# Substitutions in a minibinder against a DUF4375 domain-containing protein

Target, a DUF4375 domain-containing protein: MTADIHQGGCQQHSDAPPESLALLIWRWYGEEQYRRLILLGELGPALQFLARDAEWQEANIGCCADCNLWSDHLQYLHAFVHGFPPRLLPRAHAHLQALLAACEALSHEAYVDLEGNNFDHPQWAPLRTAAQEALALLGWQEFEAHMPALVEDCQTALEKWRS

Starting design, a 70-residue minibinder: RKREVIRRAQKVLPTPESLKVMFTILDTKDEEKQEALLEKLEKILDENDPDSPELEKKIMAAVDEFLAEN

Co-folded model of the target and the binder:
């Protein structure tokens, strides 16, 4: 059954247990880990950006990819991967770590070419697939609509701590 | 006030129900409606023994009624 520890996939498909992210949100809110919840609220949209097709990415990157990709998106993936121990979500963490490594390995030509941004470069296709899989493993769709209000609440709580 | 009500609910509800209460409160942008929900939930929490088998039912019924009306 775990016959499946080397194999993946046979049983239930425990690849994306929805309760693991639910348990993290519940736990971090109760422990007043507001910065972690704010980071989670930035990680989801970063993965969604990576998961979309080239036309959408071009329309939504704002300016040039080599200026904006990290500042708007990938820094949050980096912060999540490096800020939390693998034990909390071991499958999702490993997947996100591999995704981050692939993002760090993008050639300059994947960001821009002589014509401008180059989201059609072949290196993007595996990143899109990996980002889609990461969103599924986290169960992000269930929580996406709630995250703006949760993040706003967490930001307000942090402001009170400073004053 | 809202964080206190949410934490009190977390102590007496299973995780899925606790998250539903939390998101219902946080997603309610109208301050008067949010305050009315918080007052109703706080009253239920105050008037019932934390170990009562009816407490979860009363909380979730109040949340479901609020969602149906709003």
């Amino acid at each position: 059954m775990t016959a499946d520890i080397h194999q993946g996939g046979c049983q239930q498909h425990s690849d994306a247990p929805p309760e693991s992210l639910a348990l993290l949100i519940w736990r971090w809110y109760g422990e007043e880990q507001y910065r972690r919840l704010i980071l989670l609220g930035e990680l989801g949209p970063a993965l969604q950006f990576l998961a979309r097709d080239a036309e959408w990415q071009e329309a939504n990157i704002g300016c040039c990819a080599d200026c904006n990709l990290w500042s708007d998106h990938l820094q949050y993936l980096h912060a999540f991967v490096h800020g939390f121990p693998p034990r909390l979500l071991p499958r999702a963490h490993a997947h996100l770590q591999a995704l981050l490594a692939a993002c760090e390995a993008l050639s300059h030509e994947a960001y821009v070419d002589l014509e401008g941004n180059n989201f059609d470069h072949p290196q993007w296709a595996p990143l899109r697939t990996a980002a889609q899989e990461a969103l599924a493993l986290l169960g992000w769709q269930e929580f996406e609509a709630h995250m703006p209000a949760l993040v706003e609440d967490c930001q307000t709580a942090l402001e009170k701590w400073r004053s | 006030r809202k964080r206190e009500v949410i934490r009190r609910a977390q102590k007496v509800l299973p995780t899925p129900e606790s998250l539903k209460v939390m998101f219902t409160i946080l997603d309610t942008k109208d301050e008067e409606k949010q305050e009315a929900l918080l007052e109703k939930l706080e009253k239920i929490l105050d008037e019932n023994d934390p170990d009562s088998p009816e407490l979860e039912k009363k909380i979730m019924a109040a949340v479901d009624e609020f969602l149906a009306e709003n």

The site was largely helical. Target residues A22, I25, W26, Y29, F143 and L150 offered a hydrophobic surface, accompanied by H146 and the acidic E32 and D153. The binder engaged it with helices 1 and 2. All structures and binding outcomes described here came from computation rather than measurement. Each mutant was made from the working design, the best binder up to that point.

## 1. R3L+I6L+M22E+F23L

According to the prediction, R3L+I6L+M22E+F23L bound far worse than the starting design. Binder R3 had formed a salt bridge with target D153, while I6, M22 and F23 had covered hydrophobic target residues. The mutant could not be placed reliably, leaving the cause unresolved.

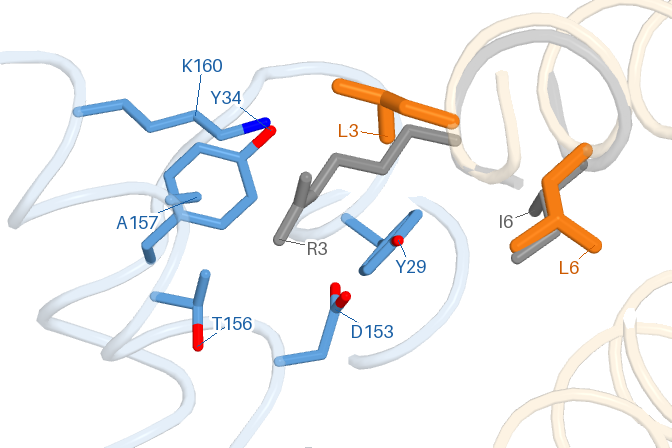
R3L and I6L laid onto the earlier pose near target Y29 and D153, with old side chains gray, new ones orange and target residues blue. Dashes in these pictures mark polar contacts in a single prediction; only those that persist from model to model count as bonds in the text.

## 2. Q10N

Q10N was predicted to make a better binder and became the working design. In helix 1, Q10 had rested against target W26. The shorter asparagine kept that contact and gained a backbone hydrogen bond to W26. Binder R3 and R7 also gained packing, suggesting that the helix sat more closely.

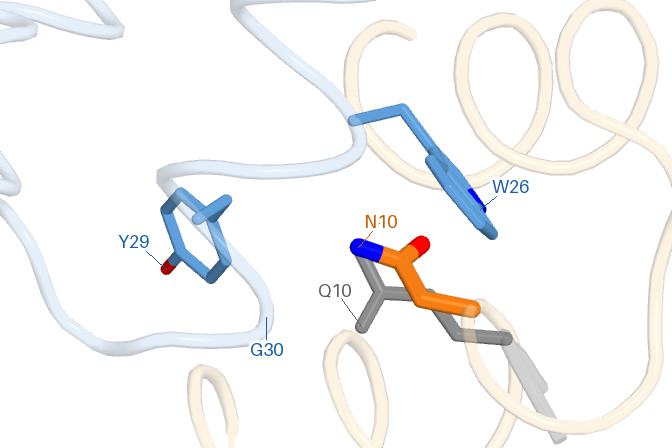
Q10N beside target W26, Y29 and G30.

## 3. K2R+R3A

Carrying K2R+R3A, the binder was expected to bind far less readily, and the pair was dropped. Binder R2 preserved the salt bridge to target D153. A3, however, only grazed the target, giving up arginine's packing and its salt bridge and hydrogen bond to D153. Position 3 was the likelier cause, although it was not changed alone.

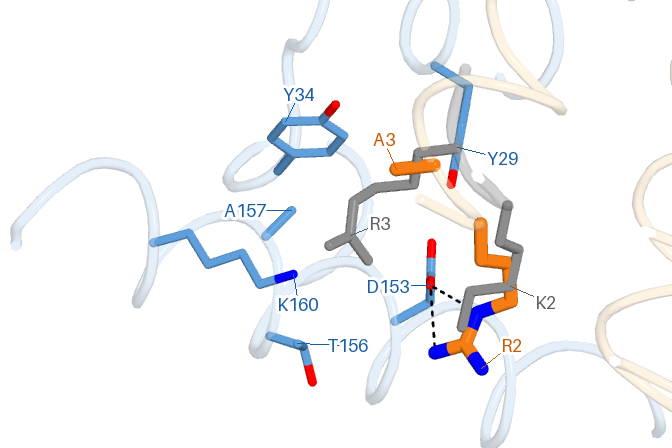
K2R and R3A near target Y29, Y34, D153 and A157.

## 4. I6E+L26F

I6E+L26F was a large predicted impairment and was not kept. Binder I6 had contacted target Y29, and binder L26 had lain against target L150 and D153. No dependable pose emerged. A charge at a hydrophobic contact or an oversized ring could each have been responsible.

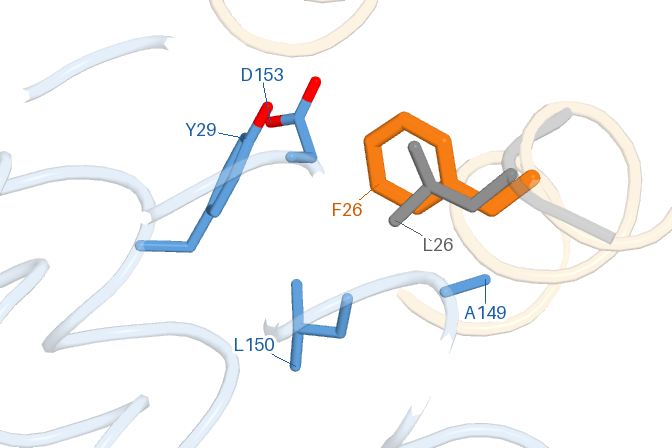
L26F near target Y29, A149, L150 and D153.

## 5. S18V+M22V

With S18V+M22V in place, predicted binding fell sharply, so the working design stood. In helix 2, S18 had hydrogen-bonded to target W26, and M22 had reached target I25 and Y29. Valine lacks both serine's hydroxyl and methionine's reach, but without a reliable pose these explanations remained tentative.

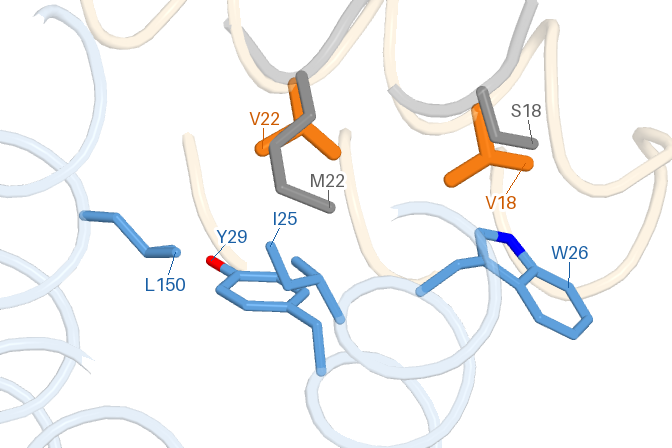
S18V and M22V near target I25, W26 and Y29.

## 6. Q34E

Once Q34E was introduced, the modelled interaction weakened greatly, and the mutant was discarded. This helix 3 position made no steady target contact before or after. Binder R3 and R7 lost some packing, but the contacts did not explain how the substitution had so large an effect.

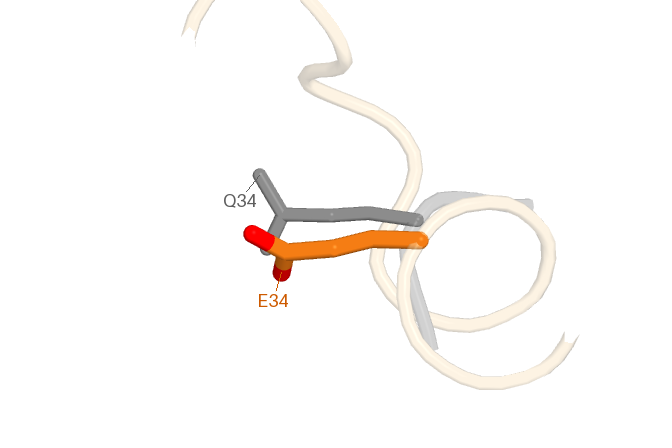
Q34E, with no target residue close enough to be drawn.

## 7. R3M+R7M+T15V+F23W

R3M+R7M+T15V+F23W was predicted to bind far worse than the working design and was dropped. The methionines retained much of the arginines' packing but lost their polar bonds to target D153 and Y34. Binder V15 traded target A22 for L23, binder W23 additionally reached target L150, and N10 lost its backbone hydrogen bond. Hydrophobic contact apparently did not compensate for the missing polar interactions.

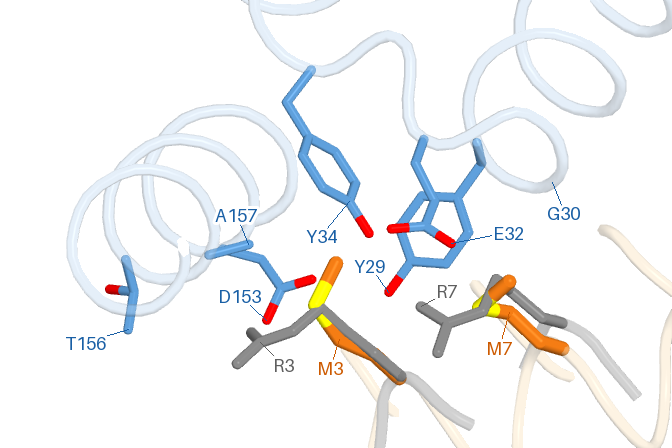
R3M and R7M near target Y29, E32, Y34 and D153.

## 8. T15A+M22L

T15A+M22L gave a better predicted binder and was carried forward. In helix 2, A15 kept contact with target W26 but not A22, and L22 kept target Y29 but not I25. Binder N10 exchanged its packing on target W26 for another hydrogen bond, and binder L13 gained a backbone hydrogen bond to the same residue. Both new side chains favor helices and may have improved the fit, but their contributions were not separated.

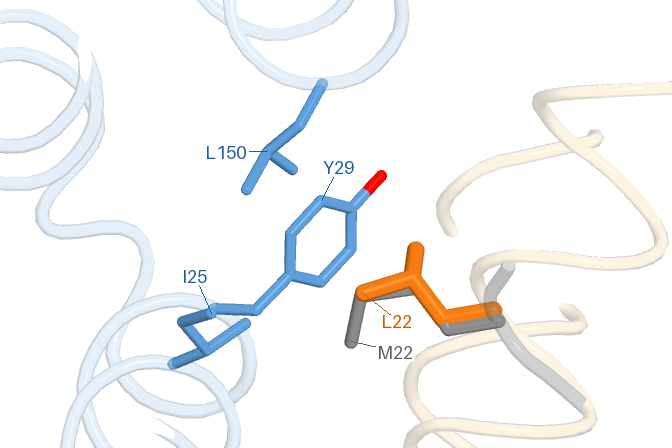
M22L near target I25, Y29 and L150.

## 9. S18F+E42D

Bearing S18F+E42D, the binder was expected to bind more readily, and both substitutions were retained. Binder S18 had by then only brushed target W26, whereas F18 packed against both W26 and Y29, while binder L22 lost its Y29 contact. Position 42, in helix 3, had no steady target contact. Aromatic packing was therefore the more plausible explanation, though it was not isolated.

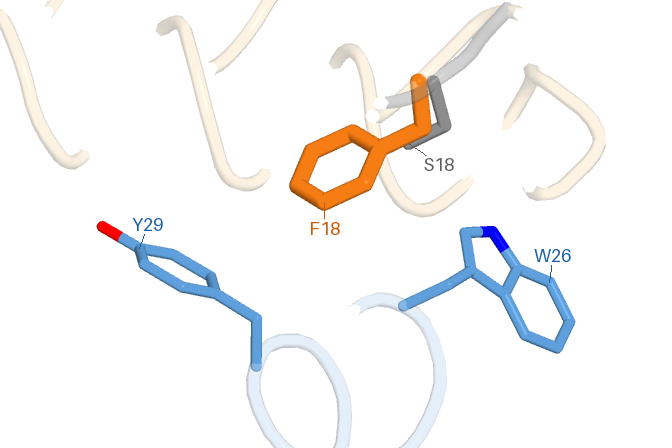
S18F beside target W26 and Y29.

## 10. R7K+P14Y

R7K+P14Y was a computed impairment and was set aside. Binder K7 kept the salt bridge to target E32 but lost arginine's hydrogen bonds to Y29, G30 and Y34. In the binder loop, P14 had skimmed target W26, whereas Y14 leaned on target R27. Binder N10, A15 and F18 also lost contacts.

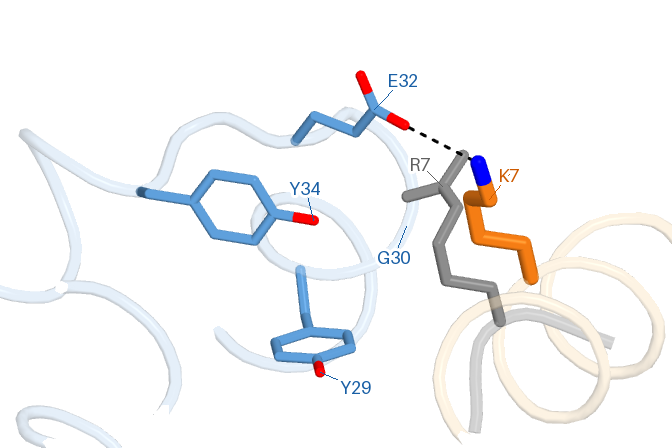
R7K near target Y29, G30, E32 and Y34.

## 11. K29L

With K29L in place, predicted binding stayed about level, and the substitution was not adopted. This loop lysine had scarcely reached target A149, and leucine made no steady contact. Binder K2 lost its salt bridge to target D153, suggesting that this bridge was dispensable.

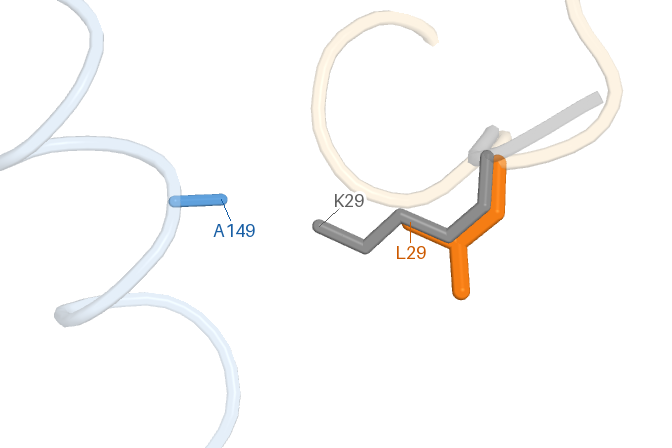
K29L near target A149.

## 12. P14Y

Once P14Y was introduced alone, the modelled interaction weakened, so proline stayed. Tyrosine exchanged a marginal contact with target W26 for one with target L23. Binder N10 again lost its backbone hydrogen bond, despite new helix 1 packing on W26. Proline may have held the loop in a shape that supported this bond.

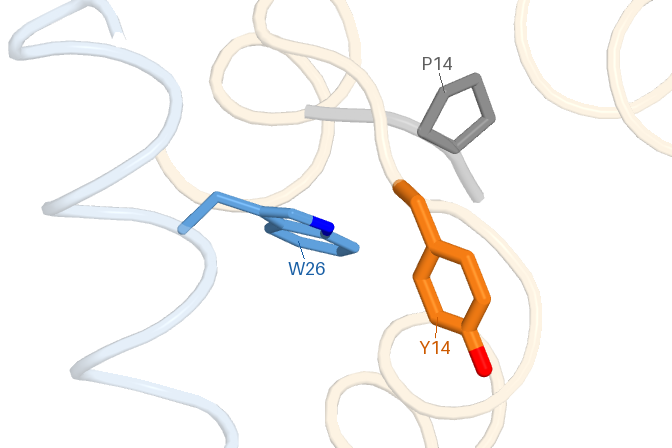
P14Y near target W26.

## 13. R7K

According to the prediction, R7K alone bound about as well as the working design, which kept arginine. Lysine retained only the salt bridge to target E32. Charge therefore seemed to matter more here than arginine's other contacts, and P14Y probably explained the decline in mutant 10.

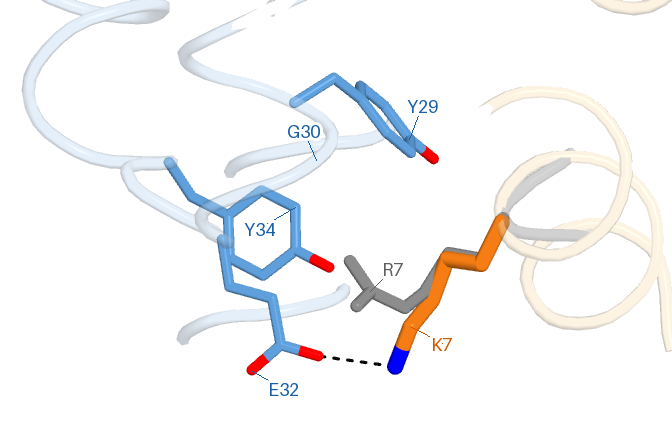
R7K beside target Y29, G30, E32 and Y34.

## 14. A15T+D27E

A15T+D27E made a far worse predicted binder and was discarded. Binder A15 had fitted against target L23 and W26, but the branched threonine hardly met W26. Binder E27 kept the hydrogen bond to target H146 and added packing. Binder R7 and N10 lost hydrogen bonds, suggesting that one or both larger side chains shifted the pose.

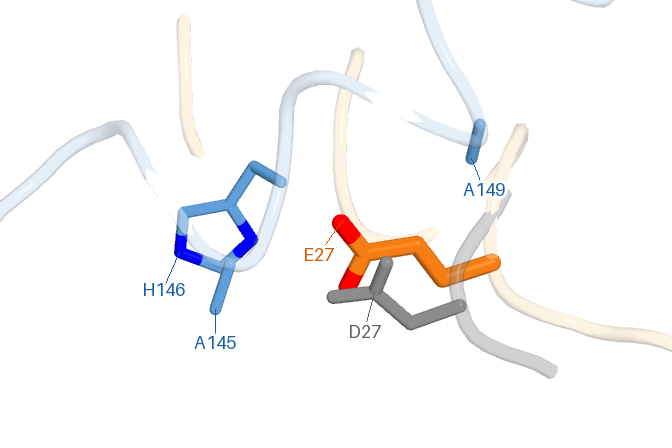
D27E near target A145, H146 and A149.

## 15. F18I+D27T

Carrying F18I+D27T, the binder was expected to bind far less readily, and neither substitution was kept. Binder I18 contacted target W26 but no longer Y29, while binder T27 lost the hydrogen bond to target H146. Either loss could have mattered, and R7 and N10 again gave up hydrogen bonds.

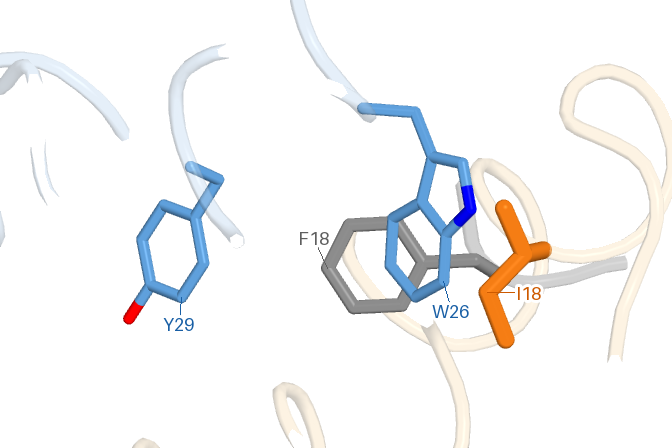
F18I beside target W26 and Y29.

## 16. R1M+P16N+E32K+A61E

R1M+P16N+E32K+A61E was a predicted improvement and was adopted. None of these binder positions had made steady target contact, and afterwards only N16 lightly touched target A22. Binder R3 gained a hydrogen bond to target Y29, and binder L22 regained packing there. The benefit may have been indirect and could not be assigned to one substitution.

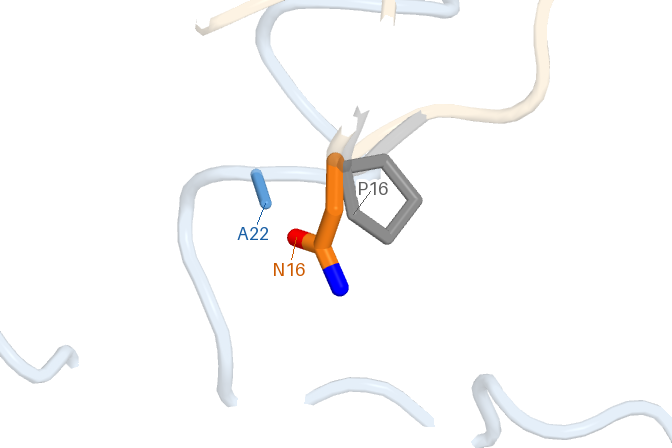
P16N near target A22.

## Final design and interface requirements

Mutant 16 was the best design overall and was predicted to bind far better than the start. It carried R1M+Q10N+T15A+P16N+S18F+M22L+E32K+E42D+A61E.

Final sequence: MKREVIRRANKVLPANEFLKVLFTILDTKDEKKQEALLEKLDKILDENDPDSPELEKKIMEAVDEFLAEN

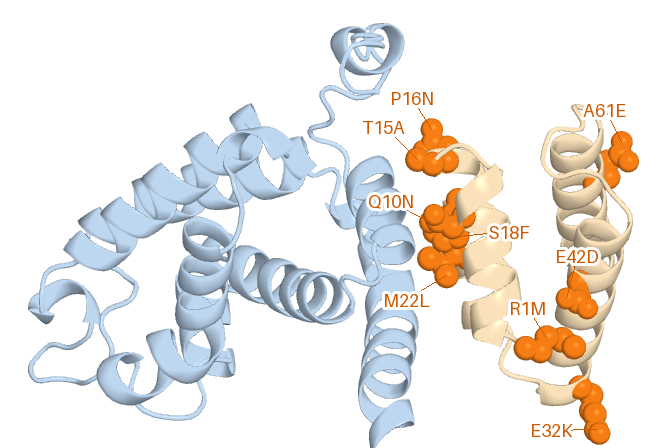
The final complex, with the target pale blue, the binder pale orange and side chains that differ from the start as orange spheres.

The predictions favored close hydrophobic packing around target W26 and Y29, supplied by a small residue at binder position 15, an aromatic at 18, and aliphatic side chains at 6, 19 and 22. Binder N10 and the L13 backbone added hydrogen bonds to W26, with proline preferred over tyrosine at 14. Binder F23 and L26 extended the packing to target F143 and L150.

Around this core, the predictions favored arginine at binder position 3 for target D153, arginine or lysine at 7 for target E32, and aspartate at 27 for target H146. They disfavored Q34E, as well as combinations that removed R3, put glutamate at 6 or 22, or introduced β-branched residues at 15 or 18. Added packing did not rescue any mutant that lost the backbone hydrogen bond between binder N10 and target W26.